Mutating a nanobody against a Rothia transcriptional regulator

The target is a helix-turn-helix transcriptional regulator from Rothia, or possibly one domain of it.

Target sequence: MPRKGTGKANRFSELLNEEIKVLMTRQSQTLVSMEEQTGISRNRLSKSVYNSESPLNTNELDQLCKALGAKPSEVVRRAERALQYESFALAAYRSDEPKGADEIFE

Starting nanobody, numbered sequentially along the chain: QVQLQESGGGLVQAGGSLRLSCAASGSTSSIIVMGWYRQAPGKEREFVAGITSSGITDYADSVKGRFTISRDNDTVYLQMNSLKPEDTAVYYCAALTRNRAVPGGLERYWGQGTQVTVSS

In silico complex, binder last:
């Protein structure tokens, strides 16, 4: 059976990658500093966390969360909430008149 | 920032089909909804179809069963079948983005529009 690489991240994985990116941004972490703390190469971090070209795997998520002082359970919960808000966003977007960037949810 | 490029509009006879495309570029991972609106002469702009980044779809009642929205990565398509003269309008691609680094960071982006004309 041919084994393909990871491939492009699905939407949940994109949201998970984004949660990590948000944490790195808030802590002013660089790709260099995260590589030093986790052993995950800068190229891998760029392709996953920043560009969502591929999903983080669970080992990488664990390593990143430890370096960032975050609980993996909380990162997953935030990604799940973001995914749930997309269905609400569609419903609200459909029913809303074009009035500019009025908020759907926070 | 998100940029939207529409294509696929044109003239078609009643009962015919067209496929609209909307390619998104820029910060496309921030997009949470992409969709299509249309505006006929003398009417208000109205929702046609939308799709979330997770793949959930919705349609205006007037197009259900005839139009199908789909996505492939950062491109959204609107397959329009069984077209009627009342489908004549300028069709606009629209995206709703979320910037989670900023409180209340929701923004809407619009394409330039593409004309669809359905003749009897």
């Amino acid at each position: 059976m041919p084994r393909k690489g990871t491939g492009k991240a699905n939407r949940f994985s994109e949201l998970l990658n984004e949660e990590i990116k948000v944490l790195m941004t808030r802590q002013s972490q660089t790709l260099v500093s995260m590589e030093e703390q986790t052993g995950i190469s800068r190229n891998r971090l760029s392709k996953s966390v920043y560009n969502s070209e591929s999903p983080l795997n669970t080992n990488e998520l664990d390593q990143l969360c430890k370096a960032l002082g975050a609980k993996p359970s909380e990162v997953v919960r935030r990604a799940e909430r973001a995914l749930q808000y997309e269905s609400f966003a569609l419903a609200a977007y459909r029913s809303d008149e074009p009035k500019g960037a009025d908020e759907i949810f926070e | 920032q998100v940029q939207l490029q529409e294509s696929g509009g044109g003239l078609v006879q009643a009962g015919g089909s067209l496929r609209l495309s909307c390619a998104a570029s820029g910060s496309t991972s921030s997009i949470i909804v992409m969709g299509w609106y249309r505006q006929a002469p003398g009417k208000e702009r109205e929702f046609v179809a939308g799709i979330t980044s997770s793949g959930i779809t919705d349609y205006a009642d007037s197009v259900k069963g005839r139009f199908t929205i789909s996505r492939d990565n950062d491109t959204v398509y609107l397959q329009m079948n069984s077209l009627k003269p009342e489908d004549t309008a300028v069709y606009y691609c629209a995206a709703l983005t979320r910037n989670r680094a900023v409180p209340g960071g929701l923004e809407r982006y619009w394409g330039q529009g593409t004309q669809v004309t359905v003749s009897s």

Every structure and binding effect here is a computational prediction, with no experimental measurement behind it.

1. In the binder's CDR2, Ser53 rests against target Arg11. How does S53L alter recognition of the target? Result: Predicted recognition is about the same, so the starting design remains the parent, the design each new variant is built on and compared with. Leu53 also rests against Arg11. New contacts elsewhere, including a salt bridge from binder Arg45 to target Asp96, bring no clear gain.

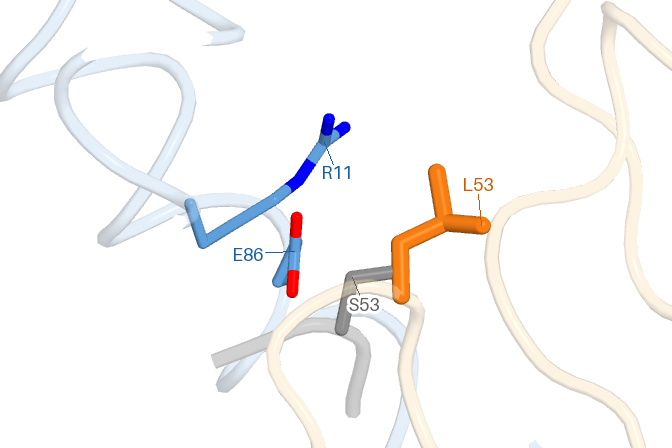
S53L near target Arg11 and Glu86, with the old side chain gray, the new one orange and target residues blue. Only one of the repeated predictions is pictured each time, with dashes for its possible hydrogen bonds; only those that persist from model to model count as bonds in the text.

2. Binder Ser29, in CDR1, hydrogen-bonds through its backbone to target Arg11, while Thr57, in CDR2, only grazes target Leu90. Were the binder to carry S29Y+T57S, how would it fare? Result: It is predicted to be on par with the parent, which stays. Tyr29 trades the Arg11 bond for contact with target Glu18, and Ser57 remains marginal. Binder Ser30 now hydrogen-bonds to Arg11 and Glu18, which may offset the loss.

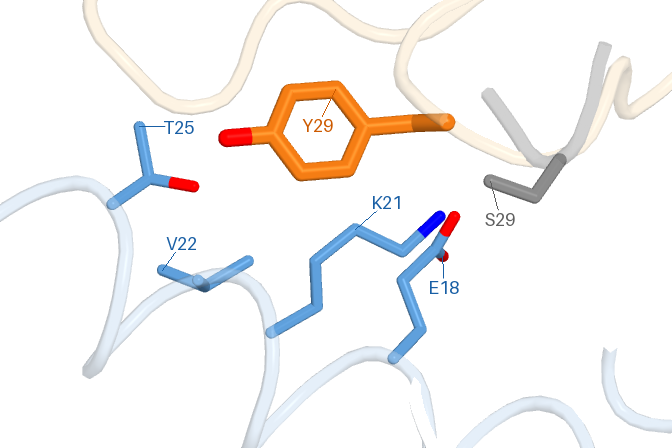
S29Y near target Glu18, Lys21, Val22 and Thr25, with the old binder laid onto the new pose.

3. Binder Arg98, in CDR3, brushes target Ala82. Would R98Q strengthen the grip? Result: No, predicted binding stays roughly where it was, and Arg98 is retained. Gln98 settles against target Tyr85 and Phe105 without clear benefit, suggesting that the positive charge here is dispensable.

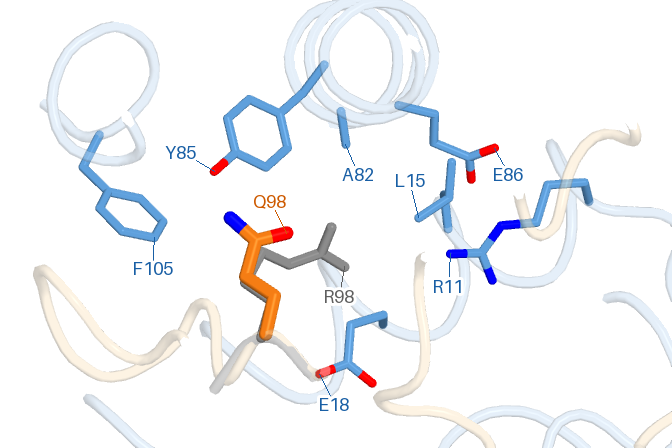
R98Q near target Ala82, Tyr85 and Phe105.

4. In CDR2, binder Thr52 lies against target Glu86 and Leu90, while Ser54 touches target Arg11 and hydrogen-bonds through its backbone to Glu86. How does T52K+S54L alter recognition? Result: Predicted recognition worsens, and the pair is dropped. No reliable binding arrangement emerges. Both side chains grow where the loop meets the target helix, so crowding is plausible, but neither mutation can be singled out.

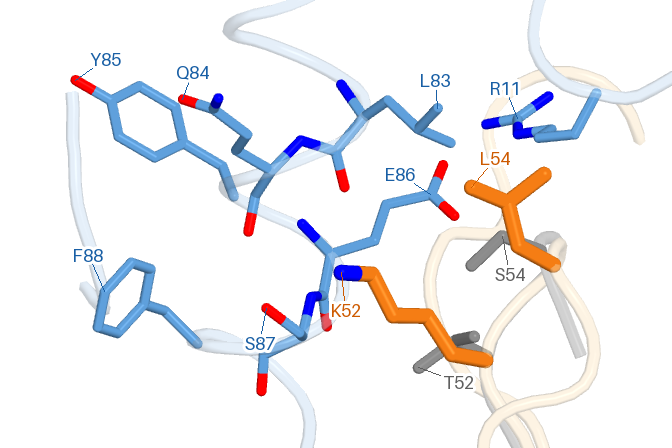
T52K+S54L near target Arg11 and Glu86, with the variant laid onto the parent's pose.

5. Binder Ile32, in CDR1, contacts target Glu86 and Ala89, and Gly50, in CDR2, is just within reach of target Leu90. How would a binder carrying I32N+G50R fare? Result: It is predicted to do worse than the parent, which stays. Its position on the target becomes uncertain. Asparagine makes a nonpolar contact polar, and arginine adds bulk where there was no side chain; either could be responsible.

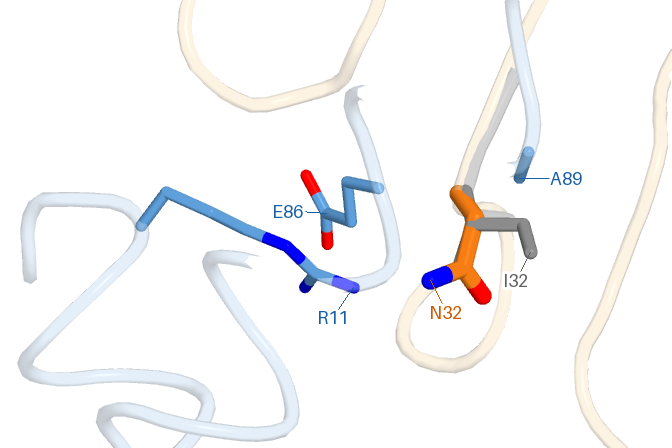
I32N near target Arg11, Glu86 and Ala89, with the variant laid onto the parent's pose.

6. Binder Tyr59, in CDR2, hydrogen-bonds through its backbone to target Arg94. Would Y59E strengthen the grip? Result: No, computed binding is about the same, and Tyr59 stays. Glu59 keeps the bond, as expected for one that needs no side chain, but forms no salt bridge. Neighbouring binder Asp58 loses some close contact with Arg94.

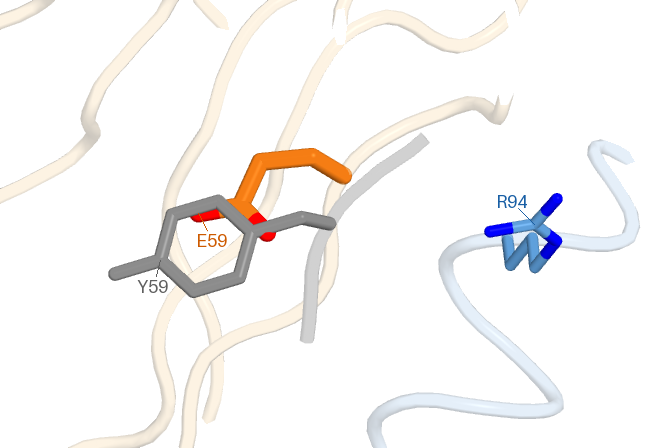
Y59E near target Arg94.

7. Binder Ser54 sits against target Arg11, with its backbone bonded to target Glu86. How does S54G alter recognition? Result: Predicted recognition improves, and this variant becomes the parent. Gly54 gives up Arg11 but keeps the backbone bond, and the binder shifts. Its Thr52 now hydrogen-bonds to Glu86, and its Leu96 and Leu106 reach target Ala92 and Phe88, respectively, though its Arg100 loses a salt bridge to target Glu19. Glycine's small size and backbone freedom may let CDR2 seat more comfortably.

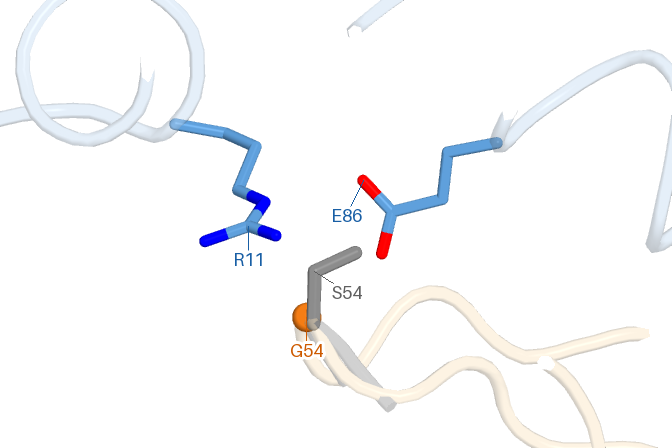
S54G near target Arg11 and Glu86, with the old binder laid onto the new pose.

8. Binder Arg108, in CDR3, hydrogen-bonds to the backbone of target Ala92 and Tyr93, leans on Tyr93 and forms a salt bridge with target Asp96. Were the binder to carry R108Q, how would it fare? Result: It is predicted to be on par with the parent, which keeps Arg108. Gln108 makes a hydrogen bond to Asp96 in place of those contacts. Elsewhere, binder Tyr37 loses bonds to the target backbone while binder Ser53 gains one to target Glu86. The salt bridge appears replaceable.

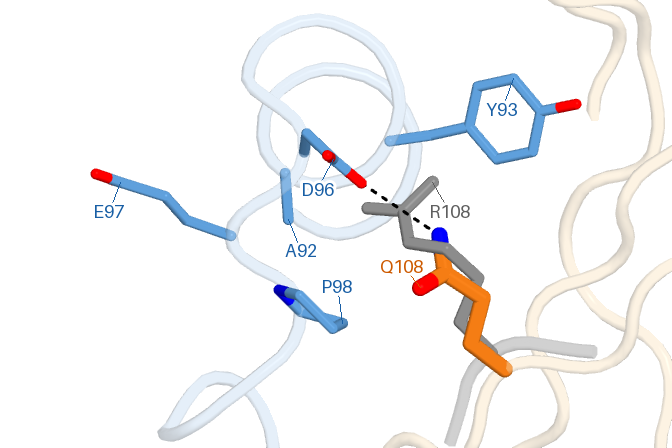
R108Q near target Ala92, Tyr93 and Asp96.

9. Binder Gly35, at the end of CDR1, makes a backbone hydrogen bond to target Tyr93. Would G35P strengthen the grip? Result: Yes, predicted binding strengthens, and Pro35 joins Gly54 in the parent. Proline has no backbone NH to donate, and the bond gives way to direct contact with Tyr93. The binder shifts again, bringing its Phe47 against target Leu90, while its Trp36 loses a backbone bond to Tyr93. A compact, nonpolar ring may suit this aromatic residue better than those bonds did.

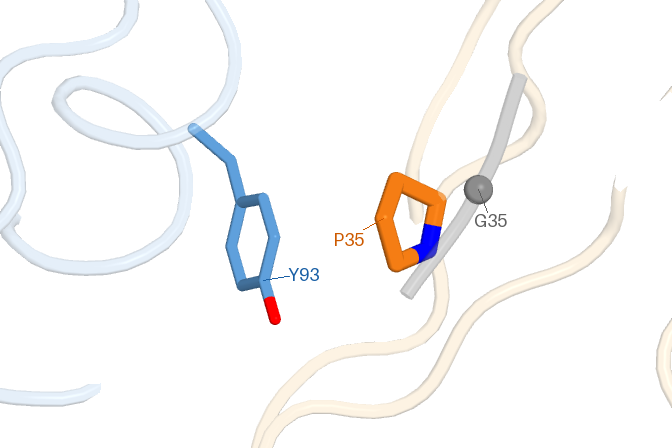
G35P near target Tyr93.

10. Binder Leu96, in CDR3, also lies against target Tyr93. How does L96F alter recognition? Result: Predicted recognition worsens sharply, and Leu96 stays. The variant finds no dependable placement. Phenylalanine is hydrophobic too, but its larger, rigid ring probably fits poorly in the space around Tyr93.

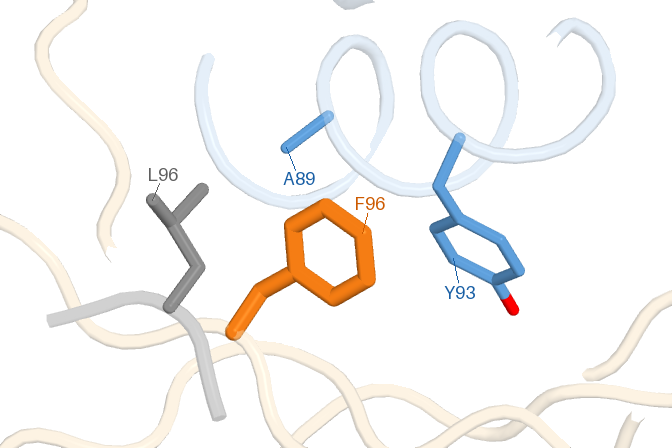
L96F near target Ala89 and Tyr93.

11. Binder Gly105, in CDR3, has no lasting contact with the target. How would a binder carrying G105A fare? Result: It is predicted to do far worse than the parent, and Gly105 stays. The modelled complex becomes unreliable, which the contacts do not explain. The loop may need a backbone shape that glycine adopts more easily than alanine.

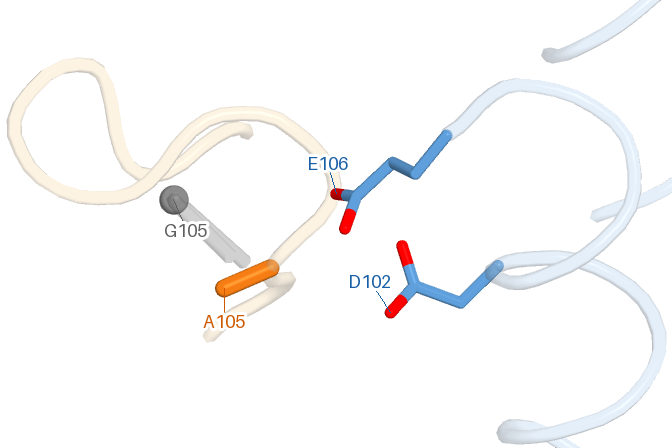
G105A near target Asp102 and Glu106, with the variant laid onto the parent's pose.

12. In the current parent, binder Arg108 touches and hydrogen-bonds to target Tyr93. Would R108P strengthen the grip? Result: No, the predicted grip is much weaker, with no convincing pose, and the mutation is discarded. Since glutamine was tolerated earlier, lost charge is an unlikely cause. Proline's side chain cannot hydrogen-bond, and its ring may distort the base of CDR3.

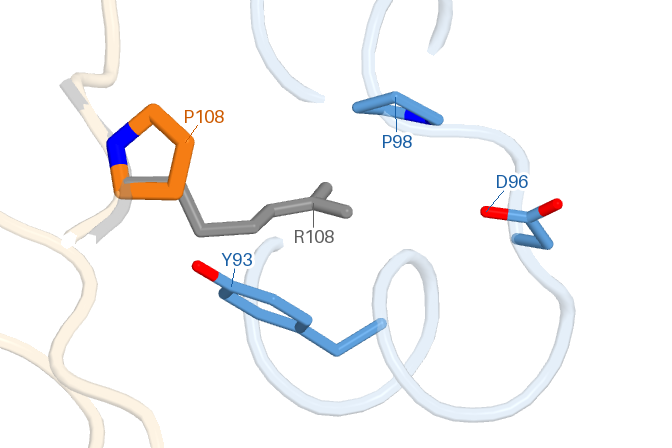
R108P near target Tyr93, Asp96 and Pro98, with the variant laid onto the parent's pose.

13. Binder Gly50 still only skims target Leu90. How does G50R alone alter recognition? Result: Predicted recognition worsens greatly, and Gly50 stays. Again the binder has no well-defined placement. A long cation probably finds little room beside Leu90 and may be repelled by target Arg94. G50R could therefore account for variant 5, although the parent has since changed.

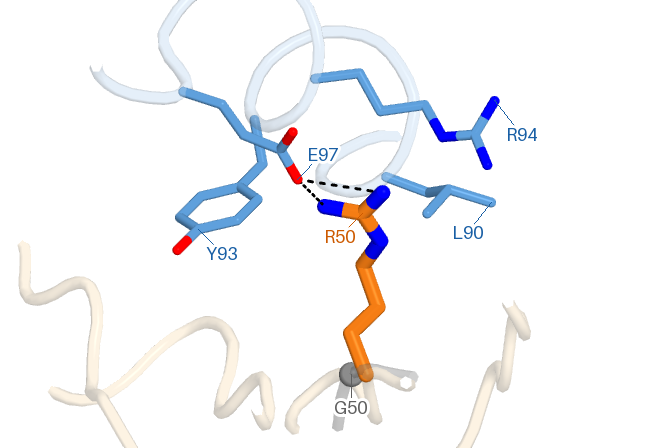
G50R near target Leu90, Tyr93, Arg94 and Glu97.

14. Binder Leu106, in CDR3, contacts target Tyr85 and Asp102. Were the binder to carry L106K, how would it fare? Result: It is predicted to do better than the parent, and Lys106 is carried forward. The lysine only brushes Tyr85, so the contacts do not explain the gain. A positive, water-friendly side chain may suit the surroundings of acidic Asp102, though no salt bridge appears.

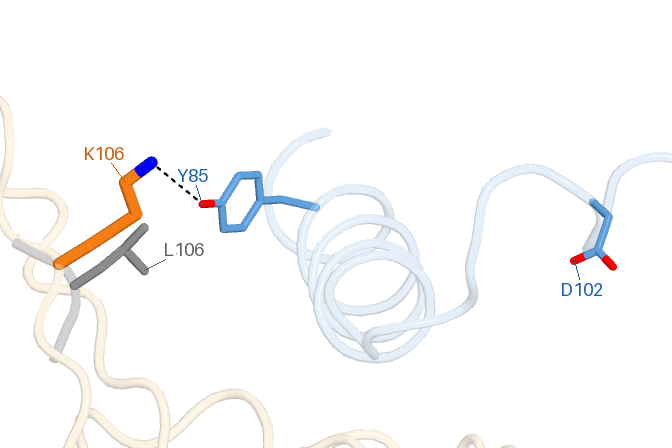
L106K near target Tyr85 and Asp102.

15. Binder Ile32 now touches target Tyr85 and Glu86, while Arg108 leans on and hydrogen-bonds to target Tyr93. Would I32V+R108Q strengthen the grip? Result: Yes, computed binding strengthens, and both mutations enter the parent. Val32 keeps only the Glu86 contact, Gln108 preserves both interactions with Tyr93, and binder Ala101 gains contact with target Val22. R108Q made little difference on an earlier parent, but I32V is never tested alone, so the credit belongs to the pair.

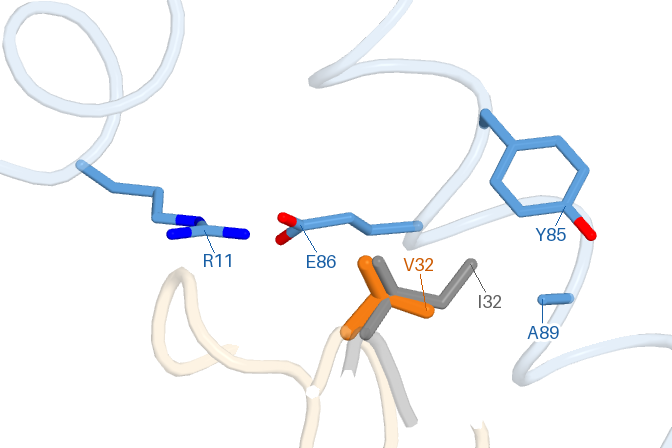
I32V near target Tyr85, Glu86 and Ala89.

16. Binder Asp58, in CDR2, lies against target Leu90 and Arg94 and forms a salt bridge with the latter. How does D58Y alter recognition? Result: Predicted recognition worsens greatly, and Asp58 stays. No trustworthy pose remains. Tyrosine removes the charge that pairs with Arg94 and adds considerable bulk, and both changes may matter.

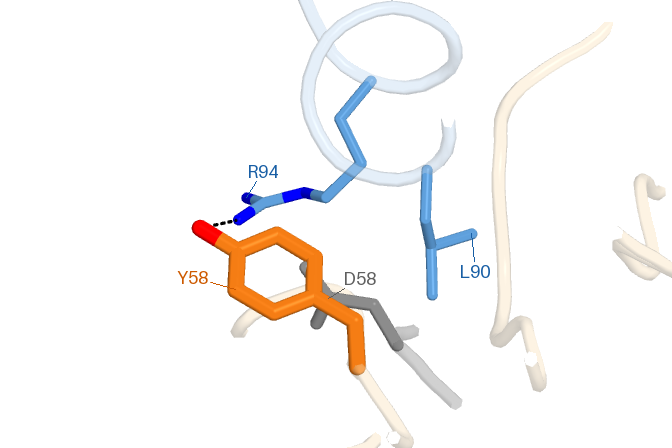
D58Y near target Leu90 and Arg94.

17. Binder Ala101, in CDR3, rests against target Val22 and Thr25. How would a binder carrying A101I fare? Result: It is predicted to do far worse than the parent, and Ala101 stays. Ile101 touches the same residues, and binder Arg98 even gains a hydrogen bond to the backbone of target Phe105. The contacts leave the decline unexplained, though a branched side chain may strain the fit against this helix.

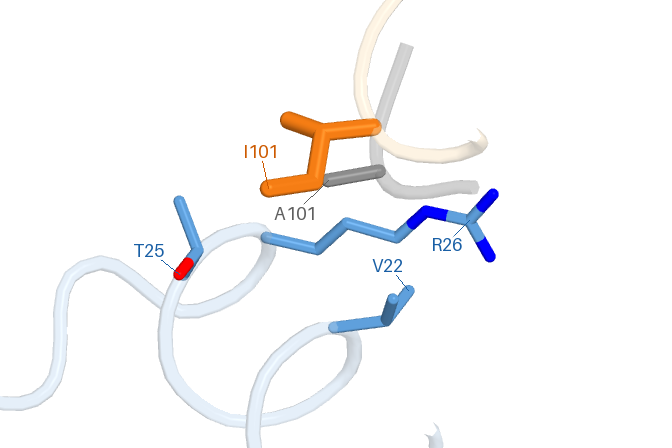
A101I near target Val22, Thr25 and Arg26.

18. Binder Gly54 bonds through its backbone to target Glu86, and Asp58 touches target Leu90 and pairs with target Arg94. Would G54Y+D58E strengthen the grip? Result: No, the predicted grip is much weaker, and the pair is dropped. Tyr54 reaches target Arg11 and Leu83 but loses the backbone bond, while binder Ser53 gains hydrogen bonds to Arg11 and Glu86. Glu58 keeps the salt bridge and its other contacts. Bulk at position 54 would fit variants 4 and 7 as an explanation, but the longer acid at 58 could also contribute.

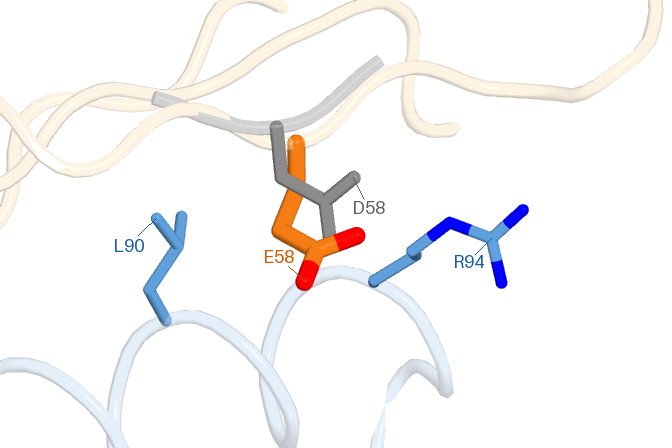
D58E near target Leu90 and Arg94.

The best design overall is variant 15, carrying I32V+G35P+S54G+L106K+R108Q. It is predicted to bind far better than the starting nanobody, and its interface is modelled with confidence.

Final sequence: QVQLQESGGGLVQAGGSLRLSCAASGSTSSIVVMPWYRQAPGKEREFVAGITSGGITDYADSVKGRFTISRDNDTVYLQMNSLKPEDTAVYYCAALTRNRAVPGGKEQYWGQGTQVTVSS

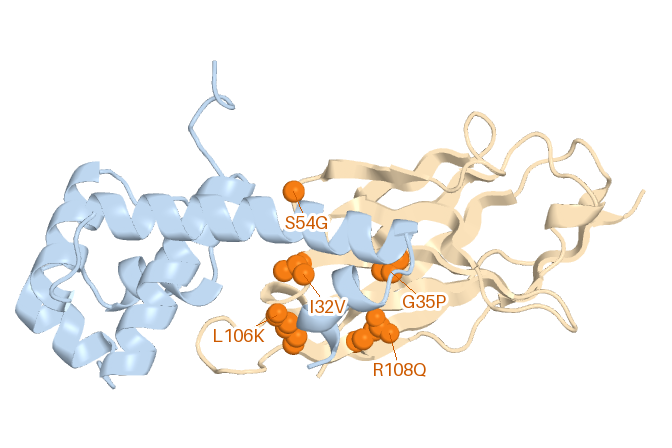
The whole final complex, with the target pale blue, the binder pale orange and side chains that differ from the start as orange spheres.

The predictions favor a close fit along the target helix bearing Tyr85, Glu86, Leu90, Tyr93 and Arg94. Target Tyr93 is surrounded by binder Val33, Pro35, Tyr37, Phe47 and Leu96, a largely nonpolar set, with glutamine or arginine at 108 supplying a hydrogen bond. Near target Glu86 and Leu90, the predictions favor compact binder residues: Val32, Gly50, Thr52 and Gly54.

Complementary charges flank this core. Binder Asp58 and Asp61 pair with target Arg94, and binder Arg100 pairs with target Glu18 and Glu19, although only Asp58 is probed by mutation. In CDR3, the predictions also favor alanine at 101 against target Val22 and Thr25, glycine at 105, and lysine over leucine at 106.

They disfavor added bulk at binder positions 50, 58, 96 and 101, probably also at 54, and proline at 108. Positions 53, 59 and 98 tolerate the mutations tried, and extra contacts alone do not reliably improve predicted binding.